# Changing a nanobody against a fungal tyrosine phosphatase

The target is a protein-tyrosine-phosphatase from the Leotiomycetes fungi, possibly one domain of a longer protein.

Target sequence: MEEKKSAIRVIPDLYLSSFPNELDKKYTHVLNMCMTPHKALSHASHPPESLHLKLLDWDDITPYIPQILMYITTVLENPQNRVLVHCVLGVNRSAAAVIAYLCHRNGSNATTALEYLKGRKLDVQPSAMFLQQIDKYFGYKDTFEVDPMVAFHERLRKRKAGK

Starting nanobody (VHH): QVQLVEYGGGSVQAGGYLRLSCVASGSISNIIVMGWYRQAPGKERELVASITDDGITTYADSVKGRFTISRDNAKNTVYLQMNSLKPEDTAVYYCAALENPPGTRPYWGQGTQVTVSS

This is the structural model for those sequences.
Amino acid sequence: MEEKKSAIRVIPDLYLSSFPNELDKKYTHVLNMCMTPHKALSHASHPPESLHLKLLDWDDITPYIPQILMYITTVLENPQNRVLVHCVLGVNRSAAAVIAYLCHRNGSNATTALEYLKGRKLDVQPSAMFLQQIDKYFGYKDTFEVDPMVAFHERLRKRKAGK
Amino acid sequence: QVQLVEYGGGSVQAGGYLRLSCVASGSISNIIVMGWYRQAPGKERELVASITDDGITTYADSVKGRFTISRDNAKNTVYLQMNSLKPEDTAVYYCAALENPPGTRPYWGQGTQVTVSS
Repeated sequence: MEEKKSAIRVIPDLYLSSFPNELDKKYTHVLNMCMTPHKALSHASHPPESLHLKLLDWDDITPYIPQILMYITTVLENPQNRVLVHCVLGVNRSAAAVIAYLCHRNGSNATTALEYLKGRKLDVQPSAMFLQQIDKYFGYKDTFEVDPMVAFHERLRKRKAGK
Repeated sequence: QVQLVEYGGGSVQAGGYLRLSCVASGSISNIIVMGWYRQAPGKERELVASITDDGITTYADSVKGRFTISRDNAKNTVYLQMNSLKPEDTAVYYCAALENPPGTRPYWGQGTQVTVSS
């Protein structure tokens, strides 16, 4: 029986799951990456703080990356906090959100973050589209003479993805 | 380094309004999102509103329809217009910002007190 409620721990205090039937009281924060609002939150007497980013599997995740990063980084500054990131199945949209966070946290590309995440939750299968959007957002712009700050041409094209 | 300074806190009666501003200075060219958080005594710090450099906004459910976040990129300033204030909005309000480069953590202002009396 899957008593973890399909939730797995990605790193300390950060969890990933499918749409939870019932929220574990340990979660102080919830990031909902799917269209369906969380009914359990609306009925809880002391609900966790939540952010709802309505994303479809075919949407561009790039415009949401800054808010995903801000939400998770701020929550995890307090070691008493625990954040659950979820979508419907816990394999695409929410996995992509977690991957974006890991890329920011660790300075790694999306493939490296995905390999780590699969070691924690074997069934994650973020789309190639999301992975490409995340890699493009973080841009592996290590070249320097062409990119003084955010290369002029690349900065204009990447403004939404990474400045 | 980024420095954030909040302005506009104060006391107001329920039903009133306030406008907070947060001015960012220093090495600000890489800021991708700014936002307002609040913390009431005995409660966790919570998101109130955020805005990306492209103008995409989010709001906590408790403030939707009452608060509006906006950004003036020319002045590197983010505003929070708070209308229809309630006593439960009483808190210290913090400005926060996050930079793009990997491994960066949020910058925080020192906070400004908002007190809403009934």

The site is mostly helical, centred on target residues P63 to E77, with strand residues E49 to L53 and the regions around H104 and Y137 alongside. Numbering is sequential along each chain and follows no antibody scheme.

All structures and binding outcomes here are computed predictions, and none comes from an experiment. Each mutant is compared with the parent sequence, the best design so far.

## T52→V/N100→D

What do valine in CDR2 and aspartate in CDR3 do?

Result: The mutant scores far below the parent sequence. Binder T52 rests against target P66 and Q67, while N100 grazes target H104, Y137 and F138. The mutant cannot be placed reliably, so the effects of the lost hydroxyl and added charge remain unresolved.

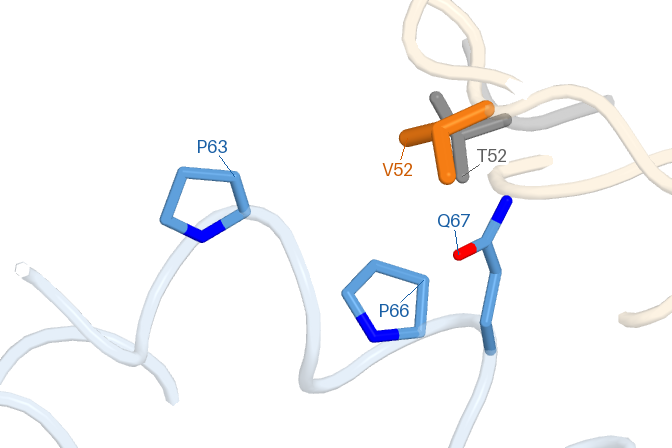
T52→V beside target P63, P66 and Q67, with the old side chain gray, the new one orange and target residues blue. Dashes in these pictures mark polar contacts in a single prediction; the description keeps to bonds found in a majority of the models.

## E99→V/P106→M

How do valine and methionine fare in CDR3?

Result: The modelled interaction gets much weaker. Position 99 brushes target H104 either way, but methionine trades proline's packing against target T73, T74 and E77 for target M70. Hydrogen bonds from binder T104 to target H104 and binder W108 to target E77 vanish, suggesting that the loop shifts.

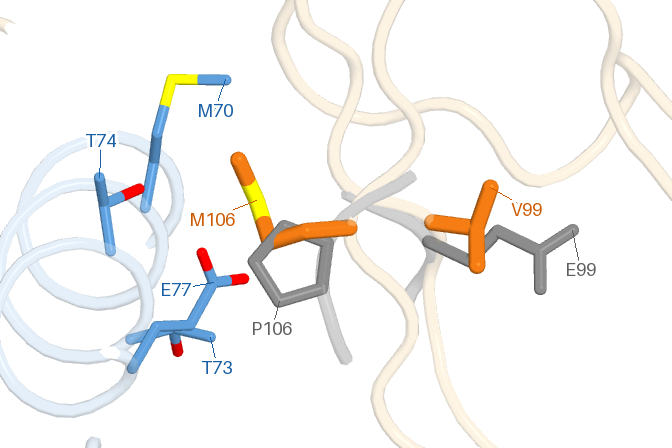
E99→V/P106→M with target M70, T73, T74 and E77.

## L98→Q/N100→S

What happens with glutamine at 98 and serine at 100?

Result: This pair scores far below the parent sequence. Binder L98 lies against hydrophobic target L69 and M70, whereas N100 makes little contact. No dependable pose emerges, but a polar amide plausibly suits that patch poorly.

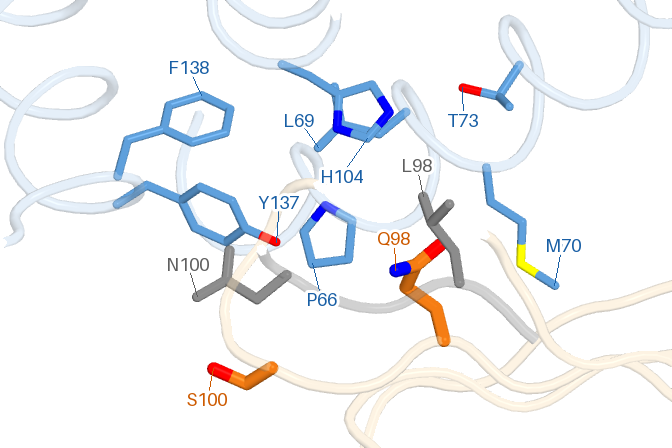
L98→Q/N100→S with target L69, M70, H104, Y137 and F138.

## I32→F

What does an aromatic ring do in CDR1?

Result: The modelled interaction becomes much weaker. Phenylalanine keeps isoleucine's contact with target P66 and adds target Y137, while binder P102 gains packing against target H104. These added contacts do not explain the loss.

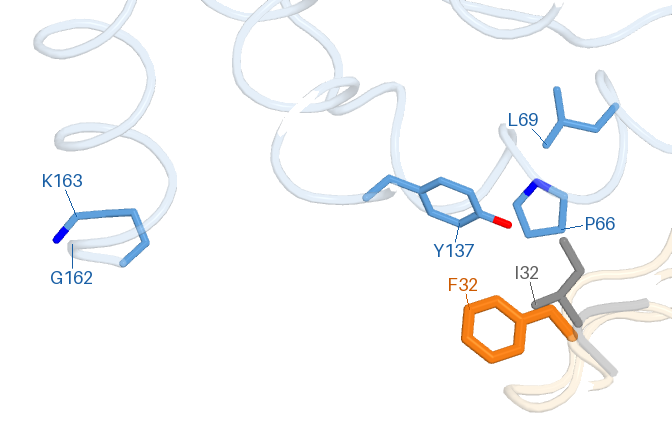
I32→F with target P66, L69 and Y137.

## L98→K

How does lysine compare with leucine at 98?

Result: Lysine scores far below leucine. The mutant has no trustworthy pose. A likely cause is the cost of burying a charge where leucine meets target L69 and M70, consistent with the glutamine mutant.

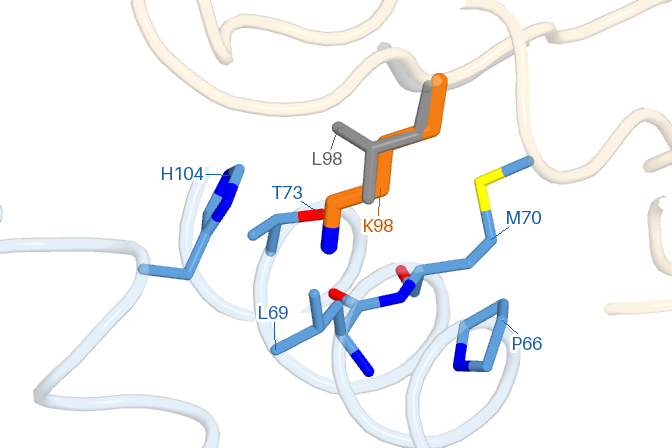
L98→K with target P66, L69, M70 and T73.

## T58→I/N100→L/T104→S

What follows from two hydrophobic side chains and a serine?

Result: The modelled interaction gets stronger, and this mutant becomes the parent sequence. Binder T58 contacts only target Q67, while isoleucine also reaches target L51 and L53, a plausible hydrophobic gain. L100 only skims target Y137 and R157, and S104 keeps the backbone hydrogen bond to target H104. No single change can be credited.

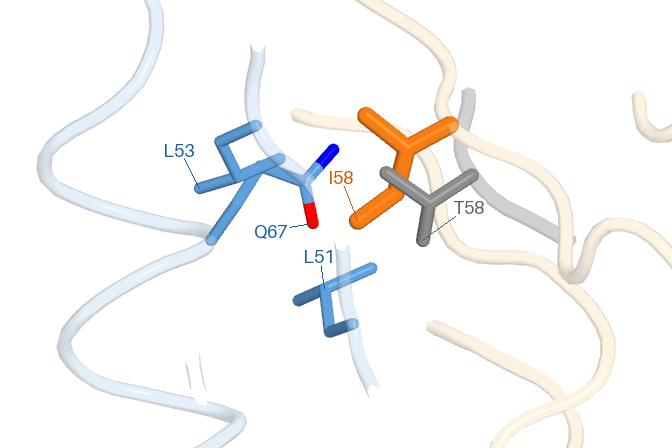
T58→I with target L51, L53 and Q67.

## N30→T/V33→A/L100→V

What if threonine takes position 30 while 33 and 100 shrink?

Result: The mutant scores below the parent sequence. Position 30 loses its packing against target K158, and alanine at 33 keeps target M70 but loses P66. V100 just brushes target H104. Binder Y37, L47 and I58 also lose target M70, L51 and L53, respectively, so looser packing may be responsible.

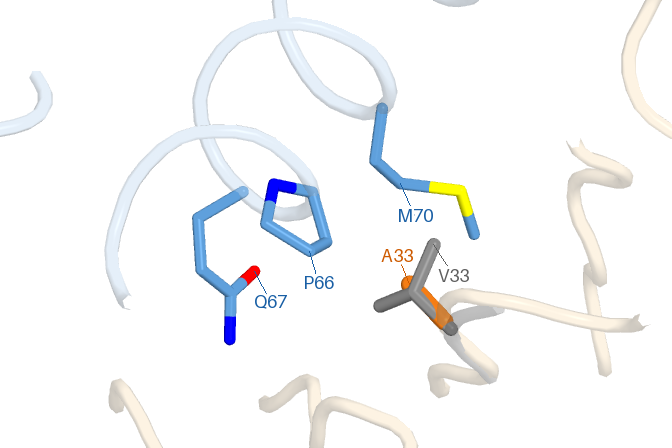
V33→A with target P66, Q67 and M70.

## T52→W

How does tryptophan fare at 52?

Result: The modelled interaction gets far weaker. No reliable pose is found. Threonine sits against target P66 and Q67, where there is probably too little room for an indole ring.

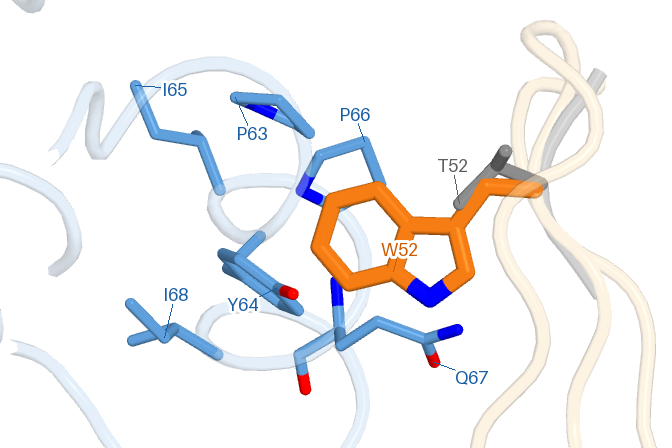
T52→W with target P63, Y64, P66 and Q67.

## N30→S

What does serine do at 30?

Result: The mutant scores about level with the parent sequence, which is retained. Serine loses asparagine's contact with target K158, suggesting that this contact matters little. Meanwhile, backbone hydrogen bonding to target H104 moves from binder S104 to E99 and P101.

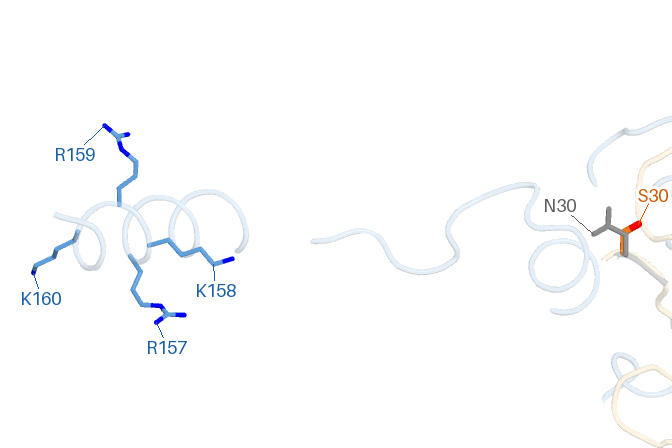
N30→S with target R157, K158, R159 and K160.

## N30→S/P106→A

What if that serine comes with alanine at 106?

Result: Together they score far below the parent sequence. The mutant cannot be positioned with confidence. Since N30→S alone is about neutral, P106→A is the likely cause, perhaps by removing the ring that fits against target T73, T74 and E77.

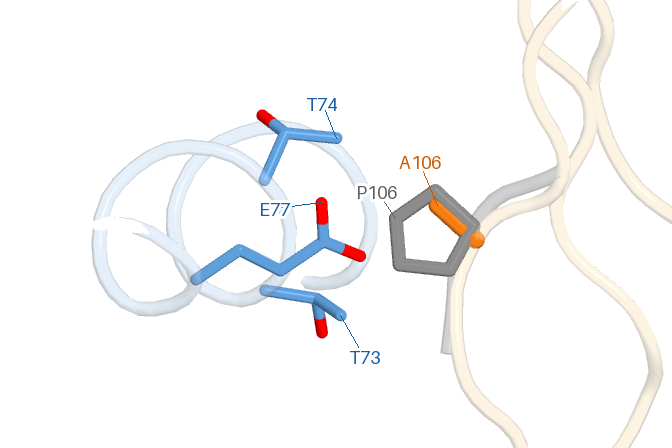
P106→A with target T73, T74 and E77.

## P106→Q

How does a longer, polar side chain behave at 106?

Result: The modelled interaction is much weaker. No convincing pose appears. With methionine, alanine and glutamine all in poorly scoring mutants, proline probably supplies both a fit to target T73, T74 and E77 and a useful backbone constraint.

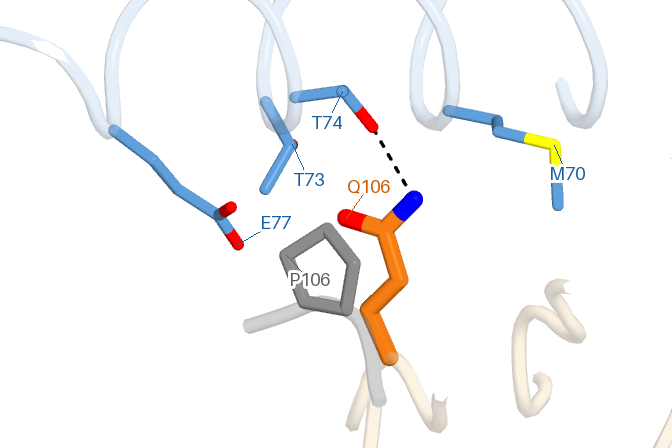
P106→Q with target M70, T73, T74 and E77.

## T52→S/R105→Q

What comes of removing a methyl group and a positive charge?

Result: This mutant scores above the parent sequence and replaces it. Serine keeps target P66 but stops packing against Q67, and binder I56 gains target Y64. Binder R105, initially salt-bridged to target E77, only grazes it in the outgoing parent sequence; glutamine lightly touches target T73 and E77.

Binder Y37, L47 and I58 lose target M70, L51 and L53 here too, so those losses need not be harmful. A smaller residue at 52 may let CDR2 settle, though neither change is tested alone.

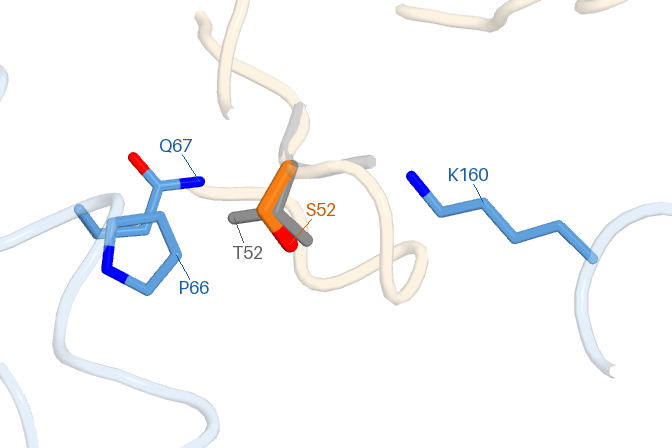
T52→S with target P66, Q67 and K160.

## I32→V/P101→S/P102→L

What happens when 32 is trimmed and two prolines are replaced?

Result: The modelled interaction gets weaker. V32 still meets target P66, and position 101 still grazes target H104. Position 102 moves from target G107 to N106, while binder I58 regains target L53. A more flexible CDR3 could account for the decline, but the changes are not separated.

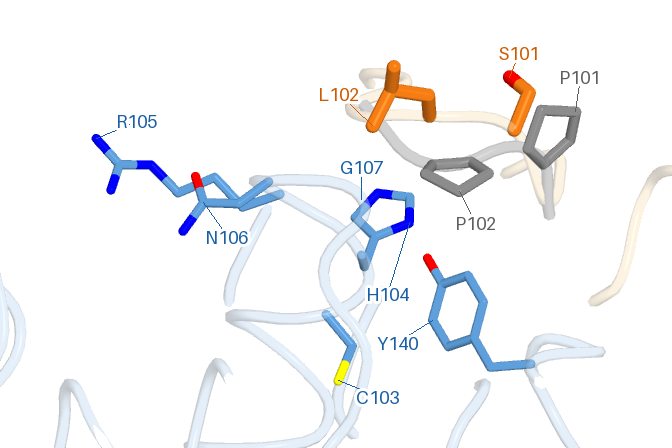
P101→S/P102→L with target H104, N106, G107 and Y140.

## S29→R/P102→I

How do arginine at 29 and isoleucine at 102 fare?

Result: The pair scores below the parent sequence. Position 29 has no consistent target contact before or after, and isoleucine meets target G107 as proline does. The contacts leave the drop unexplained, although both mutants lacking P102 score lower.

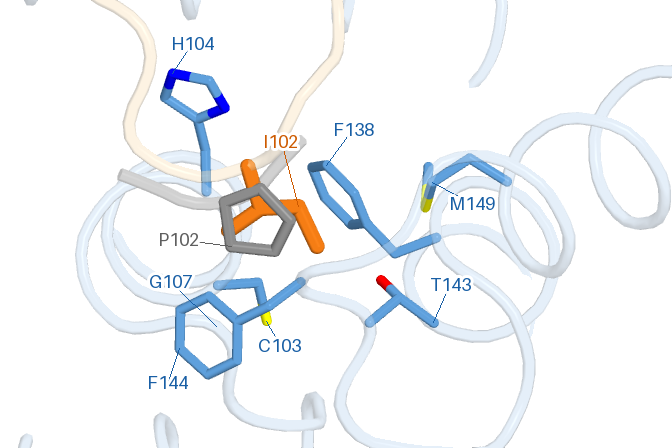
P102→I with target H104, G107 and F138.

## P101→R

What does arginine do in place of proline at 101?

Result: The modelled interaction gets stronger, and the change is carried forward. Proline only brushes target H104, and arginine lightly touches target H104 and Y140. Such faint contacts offer no clear explanation.

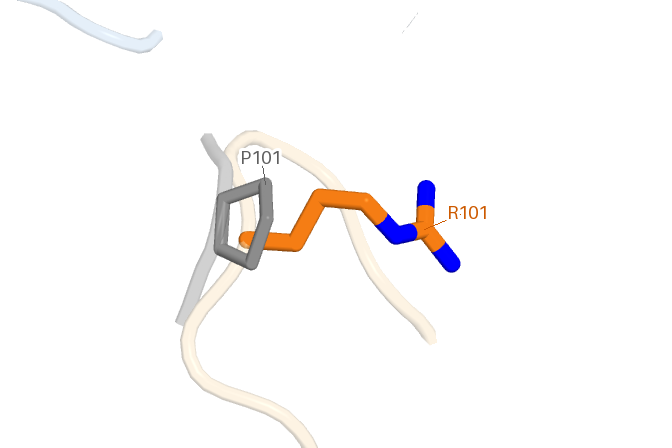
A close-up of binder P101→R.

## The design with T52→S/T58→I/N100→L/P101→R/T104→S/R105→Q

The best design overall carries these six changes. It scores far above the starting nanobody, and its interface is predicted with confidence.

Final sequence: QVQLVEYGGGSVQAGGYLRLSCVASGSISNIIVMGWYRQAPGKERELVASISDDGITIYADSVKGRFTISRDNAKNTVYLQMNSLKPEDTAVYYCAALELRPGSQPYWGQGTQVTVSS

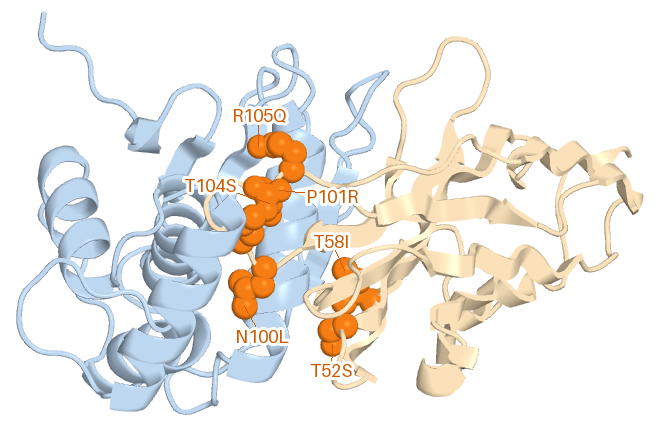
The whole final complex, with the target pale blue, the binder pale orange and the changed side chains as orange spheres.

## What this target wants from a binder

The predictions favor hydrophobic packing along the central helix: binder I32 and V33 against target P66, L98 against target L69 and M70, and P106 against target T73, T74 and E77. The untested framework residues Y37 and W108 cover target T74, while binder R45 forms a salt bridge with target E77.

In CDR2, the favored combination has a small serine at 52, I56 against target P63 and Y64, and I58 against target L51 and Q67. In CDR3, it has L100 against target Y137 and F138, P102 against target G107 and Y140, and backbone hydrogen bonds from G103 and S104 to target H104. Arginine is preferred to proline at binder 101, the only retained change tested alone.

The predictions argue against polar or charged residues at binder 98, large aromatics at 32 or 52, and replacing P106. Less firmly, because other changes accompany them, they disfavor valine at 52, alanine at 33 and replacing P102.